Designing a minibinder against a Paramecium fungal lipase-type domain-containing protein

The surface this binder covers is a patch of helices and loops on a fungal lipase-type domain-containing protein from Paramecium, where nonpolar side chains lie among lysines, tyrosines and asparagines. Every structure and every effect on binding described here is predicted by computation, not measured.

The target sequence: MKYLLVLIAIVSAFDYDPALANQLTAFSFAAYCNPENILSWDVGTISQQYPHLSKIQIFENIELETRGYIAYNSASQAITVVFRGSNNMKNFIADIDYKKIEFNTICKCQVHEGFFAAYTSLKVQLDVLLGEYRMKYPYAKYHVTGHSLGGAMATLFASELSMVGIKVTLVTVGSPRVGDSDFYDWFSTLKVTHSRLTNKKDIAPHLPPVKYEFEHVNTEIWYKDGVNYVICQEVKGEDQKCSASVLNPNLTDHLTYLGWSNNSCDAQTTE

The starting binder, 67 residues long: MKEYEFKGYKVDEETYKRILDLKEKGYLENSISMPMPPDDDDDDDTEYVMLVDKEDKSGILQVFKVL

In silico complex, binder last:
């Protein structure tokens, strides 16, 4: 009798946390709010639903118009770092090119030059602030998020936190592709639990093109109808049963995720 | 500012340089241009165009602003 050797591939299901993703999505849109309102944590329905951010500090580069904030979330005991996206989404989308630059000598990988420049414009200030929060909250978890360009910067930052031994929960929201296949391979070895949220026909996740050797990192969570989600297959970031299958993407689906948008900054619940 | 022409669209110099690079790489031959679908911003009449690869169904090559 001939024995048939059956290879059983054990695939570990991604343990998606939709409640945390909703919270971090809200925080990613709060980054667009007026800085004074971010500092006082008075950002409309975002702060009404998620009131436990405190010790908030803003980091920014005036010349490049880049910004983010760092805070402590007492409900989750997490140092929370949020990167803001572009102040002009149409121009951001039209200005996404395909130039790459070496990210670091450990990964030997390339990332989008513009996203790297945006991230590094904030890095010195953020590194100083992070040192202060690590001293004050030595046992805190780390949550990192950003929408659009902010998602790309959040990805780069989360990868650098992992390099110094920090476990990171990363939620990116409508992020473009960040780096090449070497970046993908290296990122997959990191201690980063990444939920990469995509919504409907959002155009940003389609850029820069795969033809220029850009590749999404795992794990895509596709909100195909904006409410219900699909956990995409963990294959080199390009599951053809998810947002990569969209042929007619648009900007409208980039601007609102899970009911959160720039308008949430000023929105009030009826009470 | 200097304007350039691509497929009947007026584009800025930065966009034109990116289009020339696509042409040099051979990606332009299998491309089609189409208007970016409308969004909710009715007050913005700026036209944006998607340059899409005919053979790569996920392949937006470039989005560009029309002057």
């Amino acid at each position: 009798m001939k024995y048939l050797l059956v290879l059983i591939a054990i695939v570990s299901a991604f343990d998606y946390d939709p409640a945390l993703a909703n919270q971090l999505t809200a925080f990613s849109f709060a980054a667009y709010c007026n800085p004074e309102n971010i500092l006082s944590w008075d950002v409309g329905t975002i702060s009404q639903q998620y009131p436990h951010l405190s010790k908030i500090q803003i980091f920014e580069n005036i010349e490049l118009e880049t910004r983010g904030y760092i805070a402590y979330n007492s409900a989750s005991q997490a140092i929370t770092v949020v990167f803001r996206g572009s102040n002009n989404m149409k121009n951001f989308i039209a200005d996404i090119d395909y130039k790459k630059i070496e990210f670091n000598t450990i990964c030997k990988c390339q990332v989008h030059e513009g996203f790297f420049a945006a991230y590094t414009s904030l890095k010195v200030q953020l590194d100083v602030l992070l040192g202060e929060y690590r001293m004050k909250y030595p046992y805190a978890k780390y949550h990192v998020t950003g929408h659009s360009l902010g998602g790309a910067m959040a990805t780069l930052f989360a990868s650098e936190l992992s390099m110094v031994g920090i476990k990171v929960t990363l939620v990116t929201v409508g992020s473009p592709r960040v780096g090449d296949s070497d970046f993908y391979d290296w990122f997959s070895t990191l201690k980063v639990t990444h939920s990469r949220l995509t919504n409907k026909k959002d155009i940003a996740p389609h850029l820069p093109p795969v033809k220029y050797e850009f590749e999404h990192v795992n794990t895509e969570i596709w909100y195909k109808d904006g409410v219900n989600y699909v956990i995409c297959q963990e294959v080199k970031g390009e599951d053809q049963k998810c947002s990569a299958s969209v042929l007619n993407p648009n900007l409208t689906d980039h601007l609102t995720y899970l009911g959160w948008s720039n308008n949430s900054c000023d929105a009030q619940t009826t009470e | 500012m200097k304007e350039y022409e691509f497929k009947g669209y007026k584009v800025d110099e930065e966009t034109y340089k990116r289009i020339l690079d696509l042409k040099e790489k051979g990606y332009l031959e299998n491309s089609i241009s189409m208007p970016m679908p409308p969004d909710d911003d009715d007050d913005d009449d700026t036209e944006y165009v998607m340059l899409v690869d005919k053979e790569d169904k996920s392949g937006i090559l470039q989005v560009f602003k029309v002057l």

Each trial makes a substitution in the incumbent, the best design so far, and is judged against it. Residues numbered above 67 always belong to the target.

1. What does D53→N do, when the binder's strand residue D53 lies against target K211 and forms a salt bridge with it? The variant comes out level in the prediction, and the starting design remains the incumbent. N53 keeps no lasting contact, while binder L61 gains a backbone hydrogen bond to target Y212. The salt bridge seems dispensable, or small adjustments nearby make up for it.

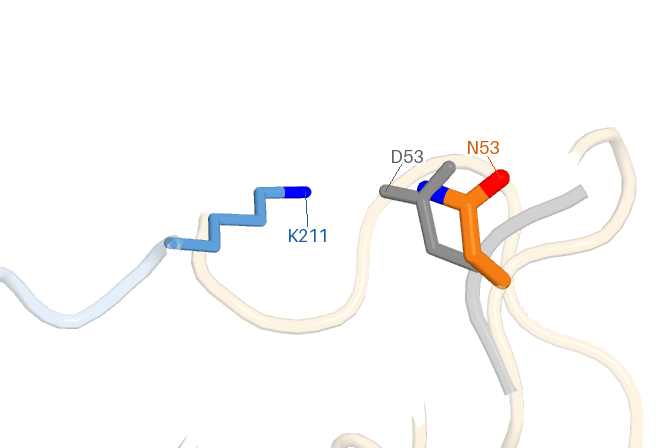
D53→N beside target K211, with the old side chain in gray, the new one in orange and target residues in blue. Here and below, any dashes link polar atoms that lie close in one sampled model; some don't hold up in repeat predictions, and the text doesn't count them.

2. How does D41→A fare, at a binder loop position that only grazes target K90? Predicted binding is about the same, and the substitution is not kept. A41 stays clear of the target, and binder D44 loses its salt bridge to K90. The aspartate at 41 apparently contributes little.

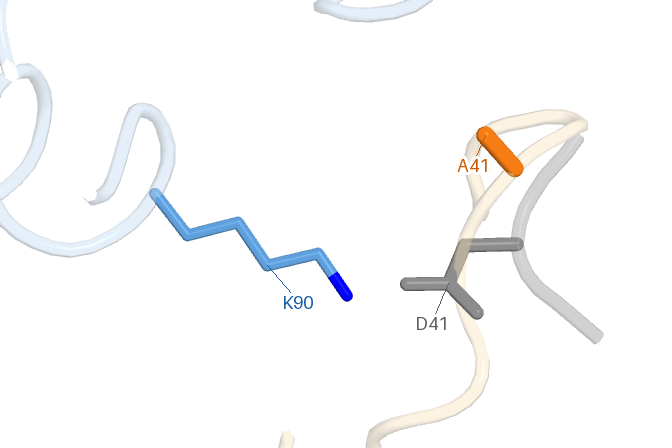
D41→A, shown with target K90.

3. What follows from P37→I, where the binder's loop proline rests on target N250? The variant ties with the incumbent in silico and is set aside. I37 leans on target K90 and L251, and binder M36 gains a backbone hydrogen bond with L251. Binder M50 and Q62 each give up a contact, however, so gains and losses may cancel.

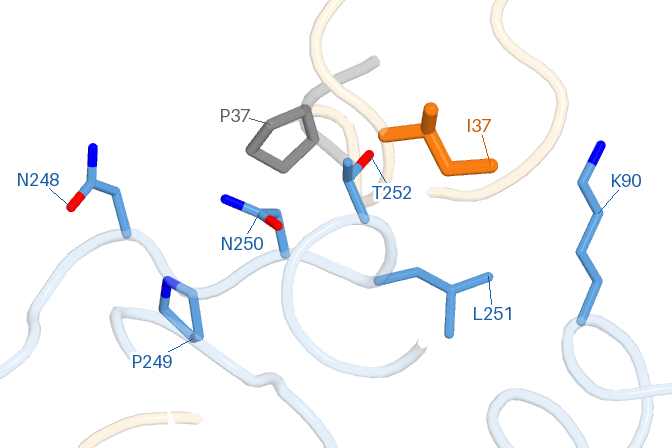
P37→I, shown with target K90, N250 and L251.

4. Does D40→Q matter, given that this binder loop residue just brushes target T252? The variant is expected to bind about as well, so the incumbent stays. Q40 is equally peripheral, and a new salt bridge from binder D42 to target K90 brings no evident benefit. This position probably needs no charge.

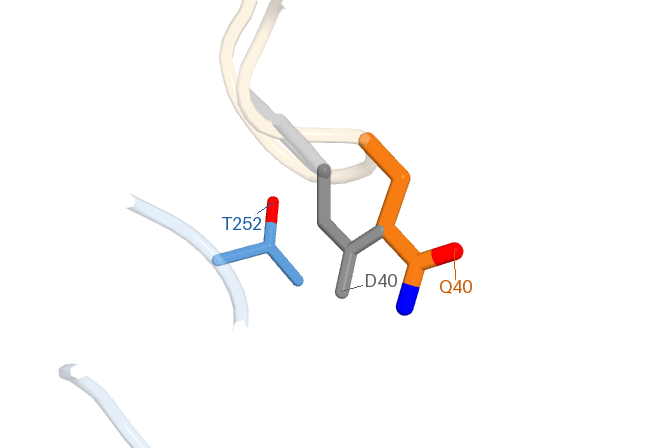
D40→Q, shown with target T252.

5. What happens with D41→Y, which replaces the loop aspartate at the fringe of target K90? The variant is a better predicted binder and becomes the incumbent. Y41 nestles against target N88, M89, K90, L251 and L255 and hydrogen-bonds to the backbone of M89. Since alanine made no difference here, the gain likely comes from the tyrosine itself, whose ring can cover nonpolar surface that the short aspartate cannot reach.

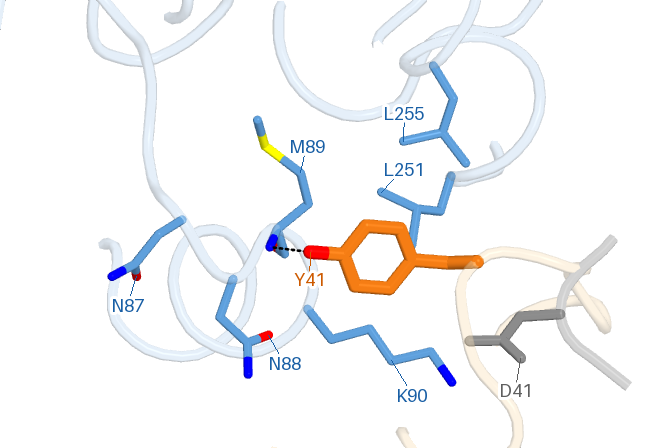
D41→Y, shown with target N88, M89, K90, L251 and L255.

6. How does Y48→L compare, when the binder's strand tyrosine lies against target K90 and A94 and hydrogen-bonds to N91? It outperforms the incumbent in silico by a wide margin and is carried forward along with Y41. L48 touches only K90, but binder R18 gains a salt bridge to target D95 and binder L22 reaches target Y98, although binder E14 also approaches the like charge of D95. A smaller side chain may let the binder settle more comfortably against this helix, at the modest price of a hydrogen bond.

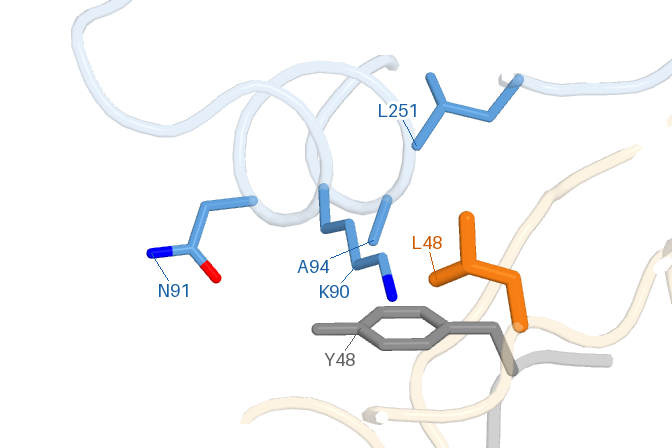
Y48→L, shown with target K90, N91 and A94.

7. What comes of M50→Q, where the binder's strand methionine sits against target P249? The variant is expected to be a weaker binder and is dropped. Q50 hydrogen-bonds to target N248 in place of the proline contact, and binder I60 loses touch with target I203. An amide is probably a poor substitute for a nonpolar chain beside a proline ring.

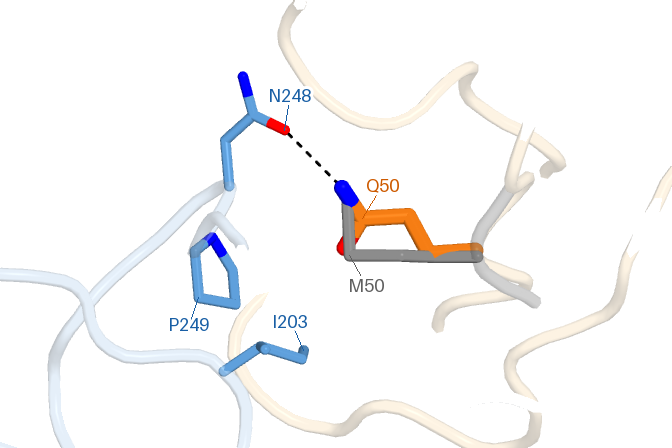
M50→Q, shown with target I203, N248 and P249.

8. What is the effect of D53→Y, which replaces the binder's salt-bridge partner for target K211? The variant comes out far behind in the prediction, and the incumbent stands. It cannot be placed reliably on the target, so no new contacts can be described. Asparagine removed the same charge harmlessly in the starting design, which points to the bulk of the ring as the likelier problem.

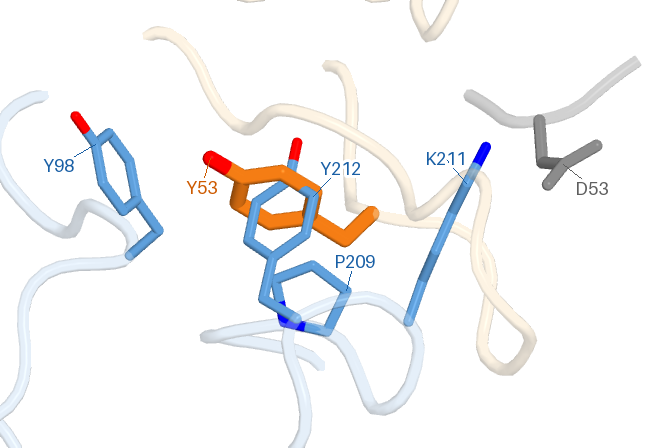
D53→Y laid onto the earlier design's pose, with target Y98, P209, K211 and Y212.

9. What does L28→A do, at a binder loop position in only glancing contact with target Y212? This is a much poorer predicted binder, and L28 stays. The modelled complex has no dependable arrangement. So slight a contact does not explain the loss, but the leucine may support the binder's own structure, including the loop that presents Y27 to the target.

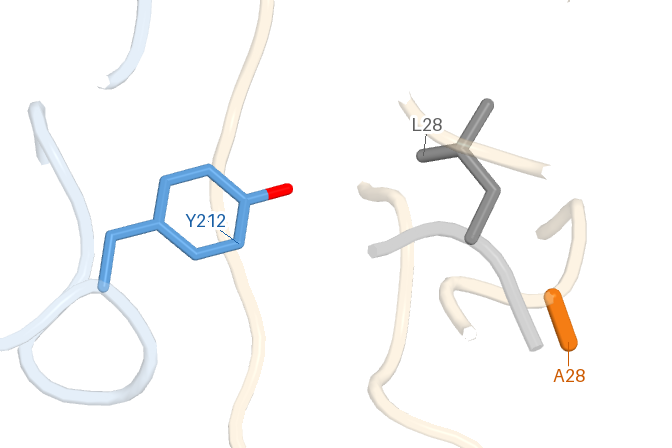
L28→A laid onto the earlier design's pose, with target Y212.

10. How does D21→Q fare, when D21 in the binder's helix touches and hydrogen-bonds to target Y98? The prediction shows no real change, and the incumbent is retained. Q21 merely skims target Y98 and K99. The hydrogen bond appears to be optional, perhaps because binder L22, K25 and Y27 also cover Y98.

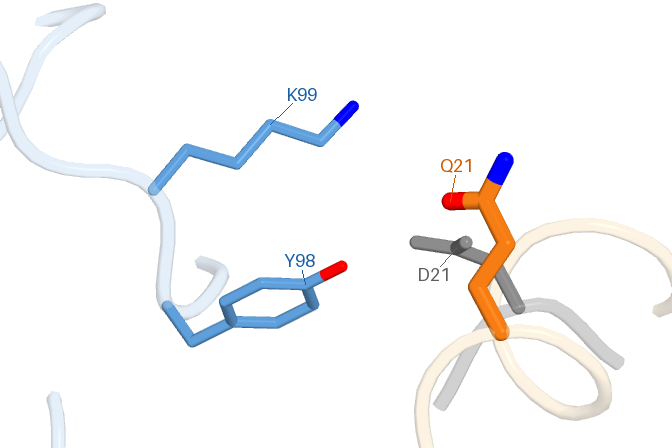
D21→Q, shown with target Y98 and K99.

11. What follows from I60→S, where the binder's loop isoleucine fits among target I203, H206, L207 and P249? The variant underperforms in silico and is discarded. S60 leaves that group and makes only faint contact with target P209 and K211. A small polar side chain presumably cannot fill the largely nonpolar hollow that isoleucine occupies.

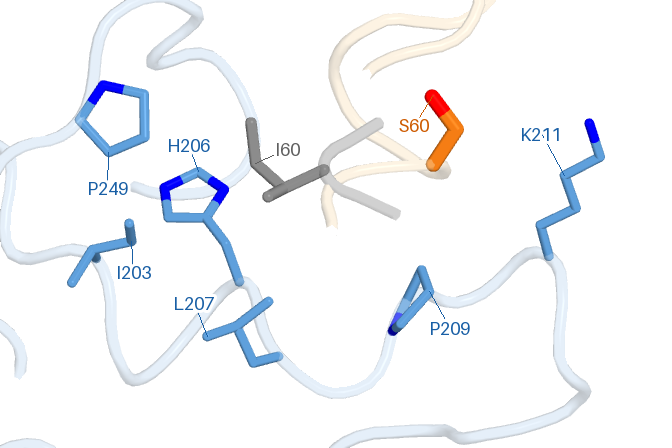
I60→S, shown with target I203, H206, L207, P209, K211 and P249.

12. What happens with L28→K, which puts a long, charged side chain where the binder's leucine skims target Y212? The variant is expected to be a far weaker binder and is not adopted. As with alanine, its position on the target is uncertain. Length alone evidently does not replace leucine, and both results fit a need for nonpolar bulk within the binder.

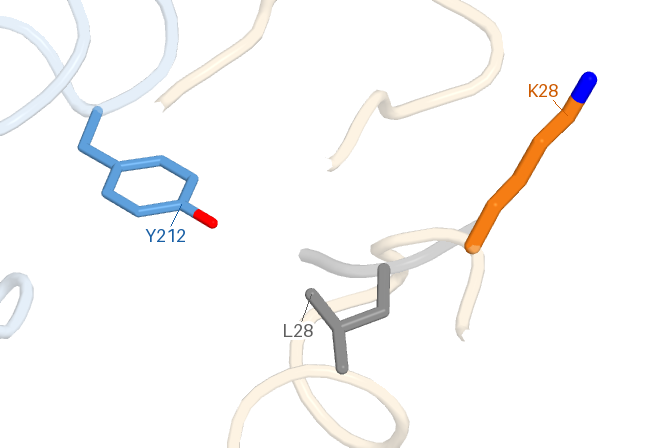
L28→K laid onto the earlier design's pose, with target Y212.

13. Does F64→Y matter, given that the binder's strand phenylalanine only grazes target A94? The variant comes out behind in the prediction, so F64 is kept. Y64 grazes A94 in the same way, and this local contact does not account for the result. Elsewhere, binder Y27, Y41 and I60 lose touch with target Y98, L251 and I203 respectively, so the added hydroxyl may disturb how the binder sits.

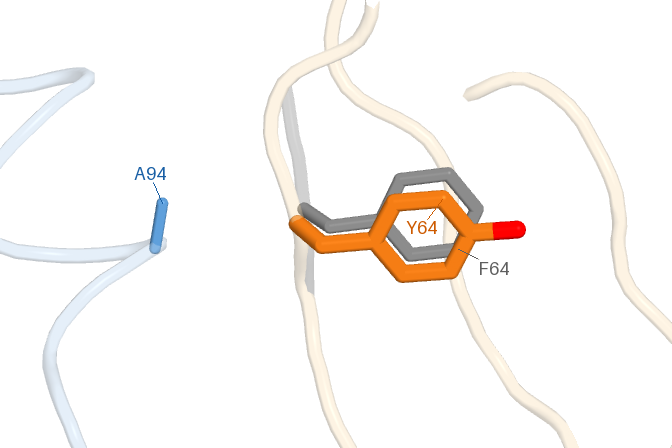
F64→Y, shown with target A94.

14. How does K25→Y compare, when the lysine in the binder's helix lies along target Y98? It gives a poorer predicted binder, and the incumbent is unchanged. Y25 rests on target Y212 instead, while binder L22 and Y27 also come away from Y98. The rigid ring seems to break up a cluster that the flexible lysine accommodates.

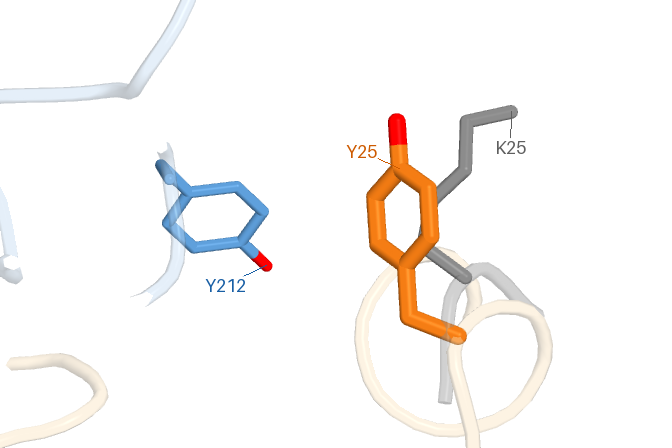
K25→Y with the old binder laid onto the new pose, beside target Y212.

15. What comes of G59→E, at a binder loop glycine with no lasting hold on the target? The variant outperforms the incumbent in silico and takes its place, keeping Y41 and L48. E59 lies along target P209, V210 and K211 and hydrogen-bonds to the backbone of the latter two. Binder S58 also gains a backbone hydrogen bond to target H206 and a contact with S245. No salt bridge to K211 appears for E59, so the likely benefit is a carboxylate that reaches the loop's backbone NH groups.

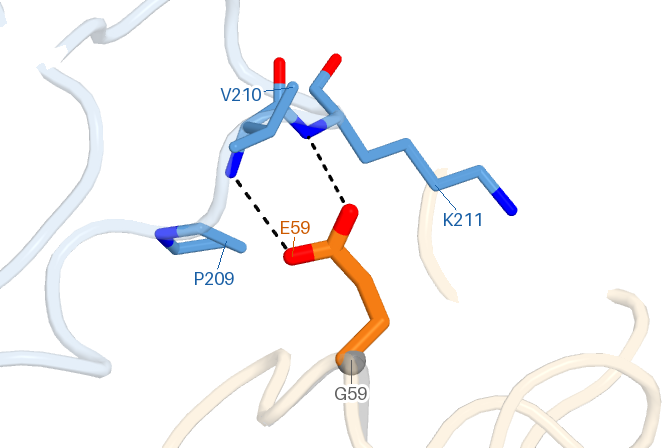
G59→E, shown with target P209, V210 and K211.

16. What is the effect of I60→L, which swaps in an isomer where the binder's isoleucine meets target I203, H206, L207 and P249? The variant is a far poorer predicted binder, and I60 stays. The binder shifts, L60 holds no persistent contact, and binder D21, L22 and K25 lose their packing against target Y98. Taken with the serine result, this suggests that the site needs isoleucine's particular shape, branched close to the backbone, as well as its nonpolar character.

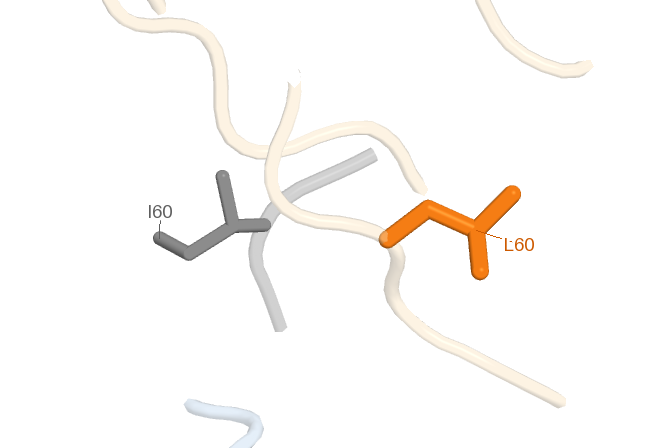
I60→L with the old binder laid onto the new pose, and no target residue near enough to draw.

17. What does Y27→R do, when the binder's loop tyrosine lies against both target Y98 and Y212? It underperforms severely in silico and is dropped. The prediction settles on no trustworthy placement for this variant. An aromatic ring probably suits the two target tyrosines in a way that a flexible, charged arginine does not.

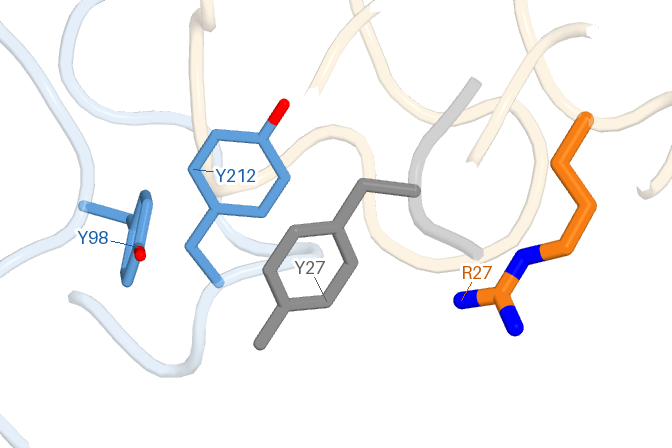
Y27→R laid onto the earlier design's pose, with target Y98 and Y212.

18. How does M36→L fare, where the binder's loop methionine touches target I203 and N250? It comes out even in the prediction, and the incumbent stays. L36 keeps the contact with I203 but not the one with N250. Nonpolar cover for I203 may be the main job here, and either side chain supplies it.

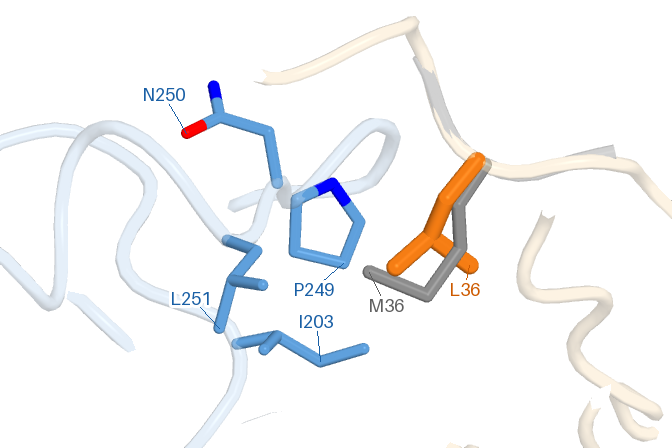
M36→L, shown with target I203, P249, N250 and L251.

The best design overall carries D41→Y/Y48→L/G59→E. It is expected to be a much stronger binder than the starting design, and its interface is modelled with confidence.

Its sequence: MKEYEFKGYKVDEETYKRILDLKEKGYLENSISMPMPPDDYDDDDTELVMLVDKEDKSEILQVFKVL

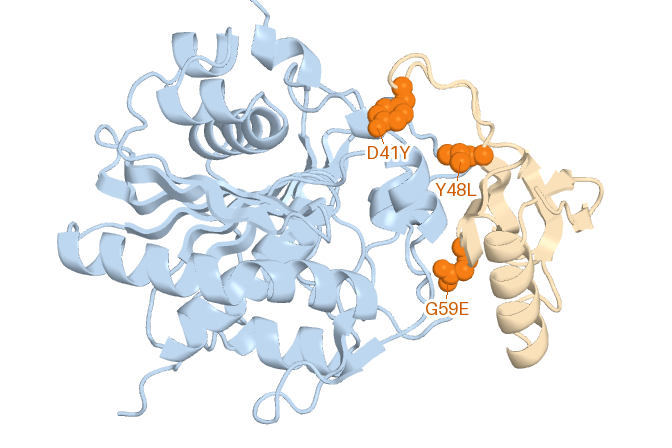
The whole final complex, with the target in pale blue, the binder in pale orange and the side chains that differ from the start as orange spheres.

The predictions favor a binder that covers the target's nonpolar patches with well-fitted side chains. Around target I203, H206, L207 and P249, that means isoleucine at binder position 60, methionine at 50, and methionine or leucine at 36. Target Y98 and Y212 are best met by tyrosine at 27, with lysine retained at 25. Tyrosine at 41 covers target M89, L251 and L255, leucine is preferred to tyrosine at 48 beside target K90, and glutamate at 59 engages the backbone of target V210 and K211.

The predictions disfavor polar replacements at binder positions 50 and 60, leucine at 60, arginine at 27, and tyrosine at 25, 53 or 64. They also favor keeping L28, even though it hardly meets the target. The binder's aspartates at 21, 40 and 53 can each give way to an amide with little predicted effect, so shape and fit appear to count for more here than those charges do.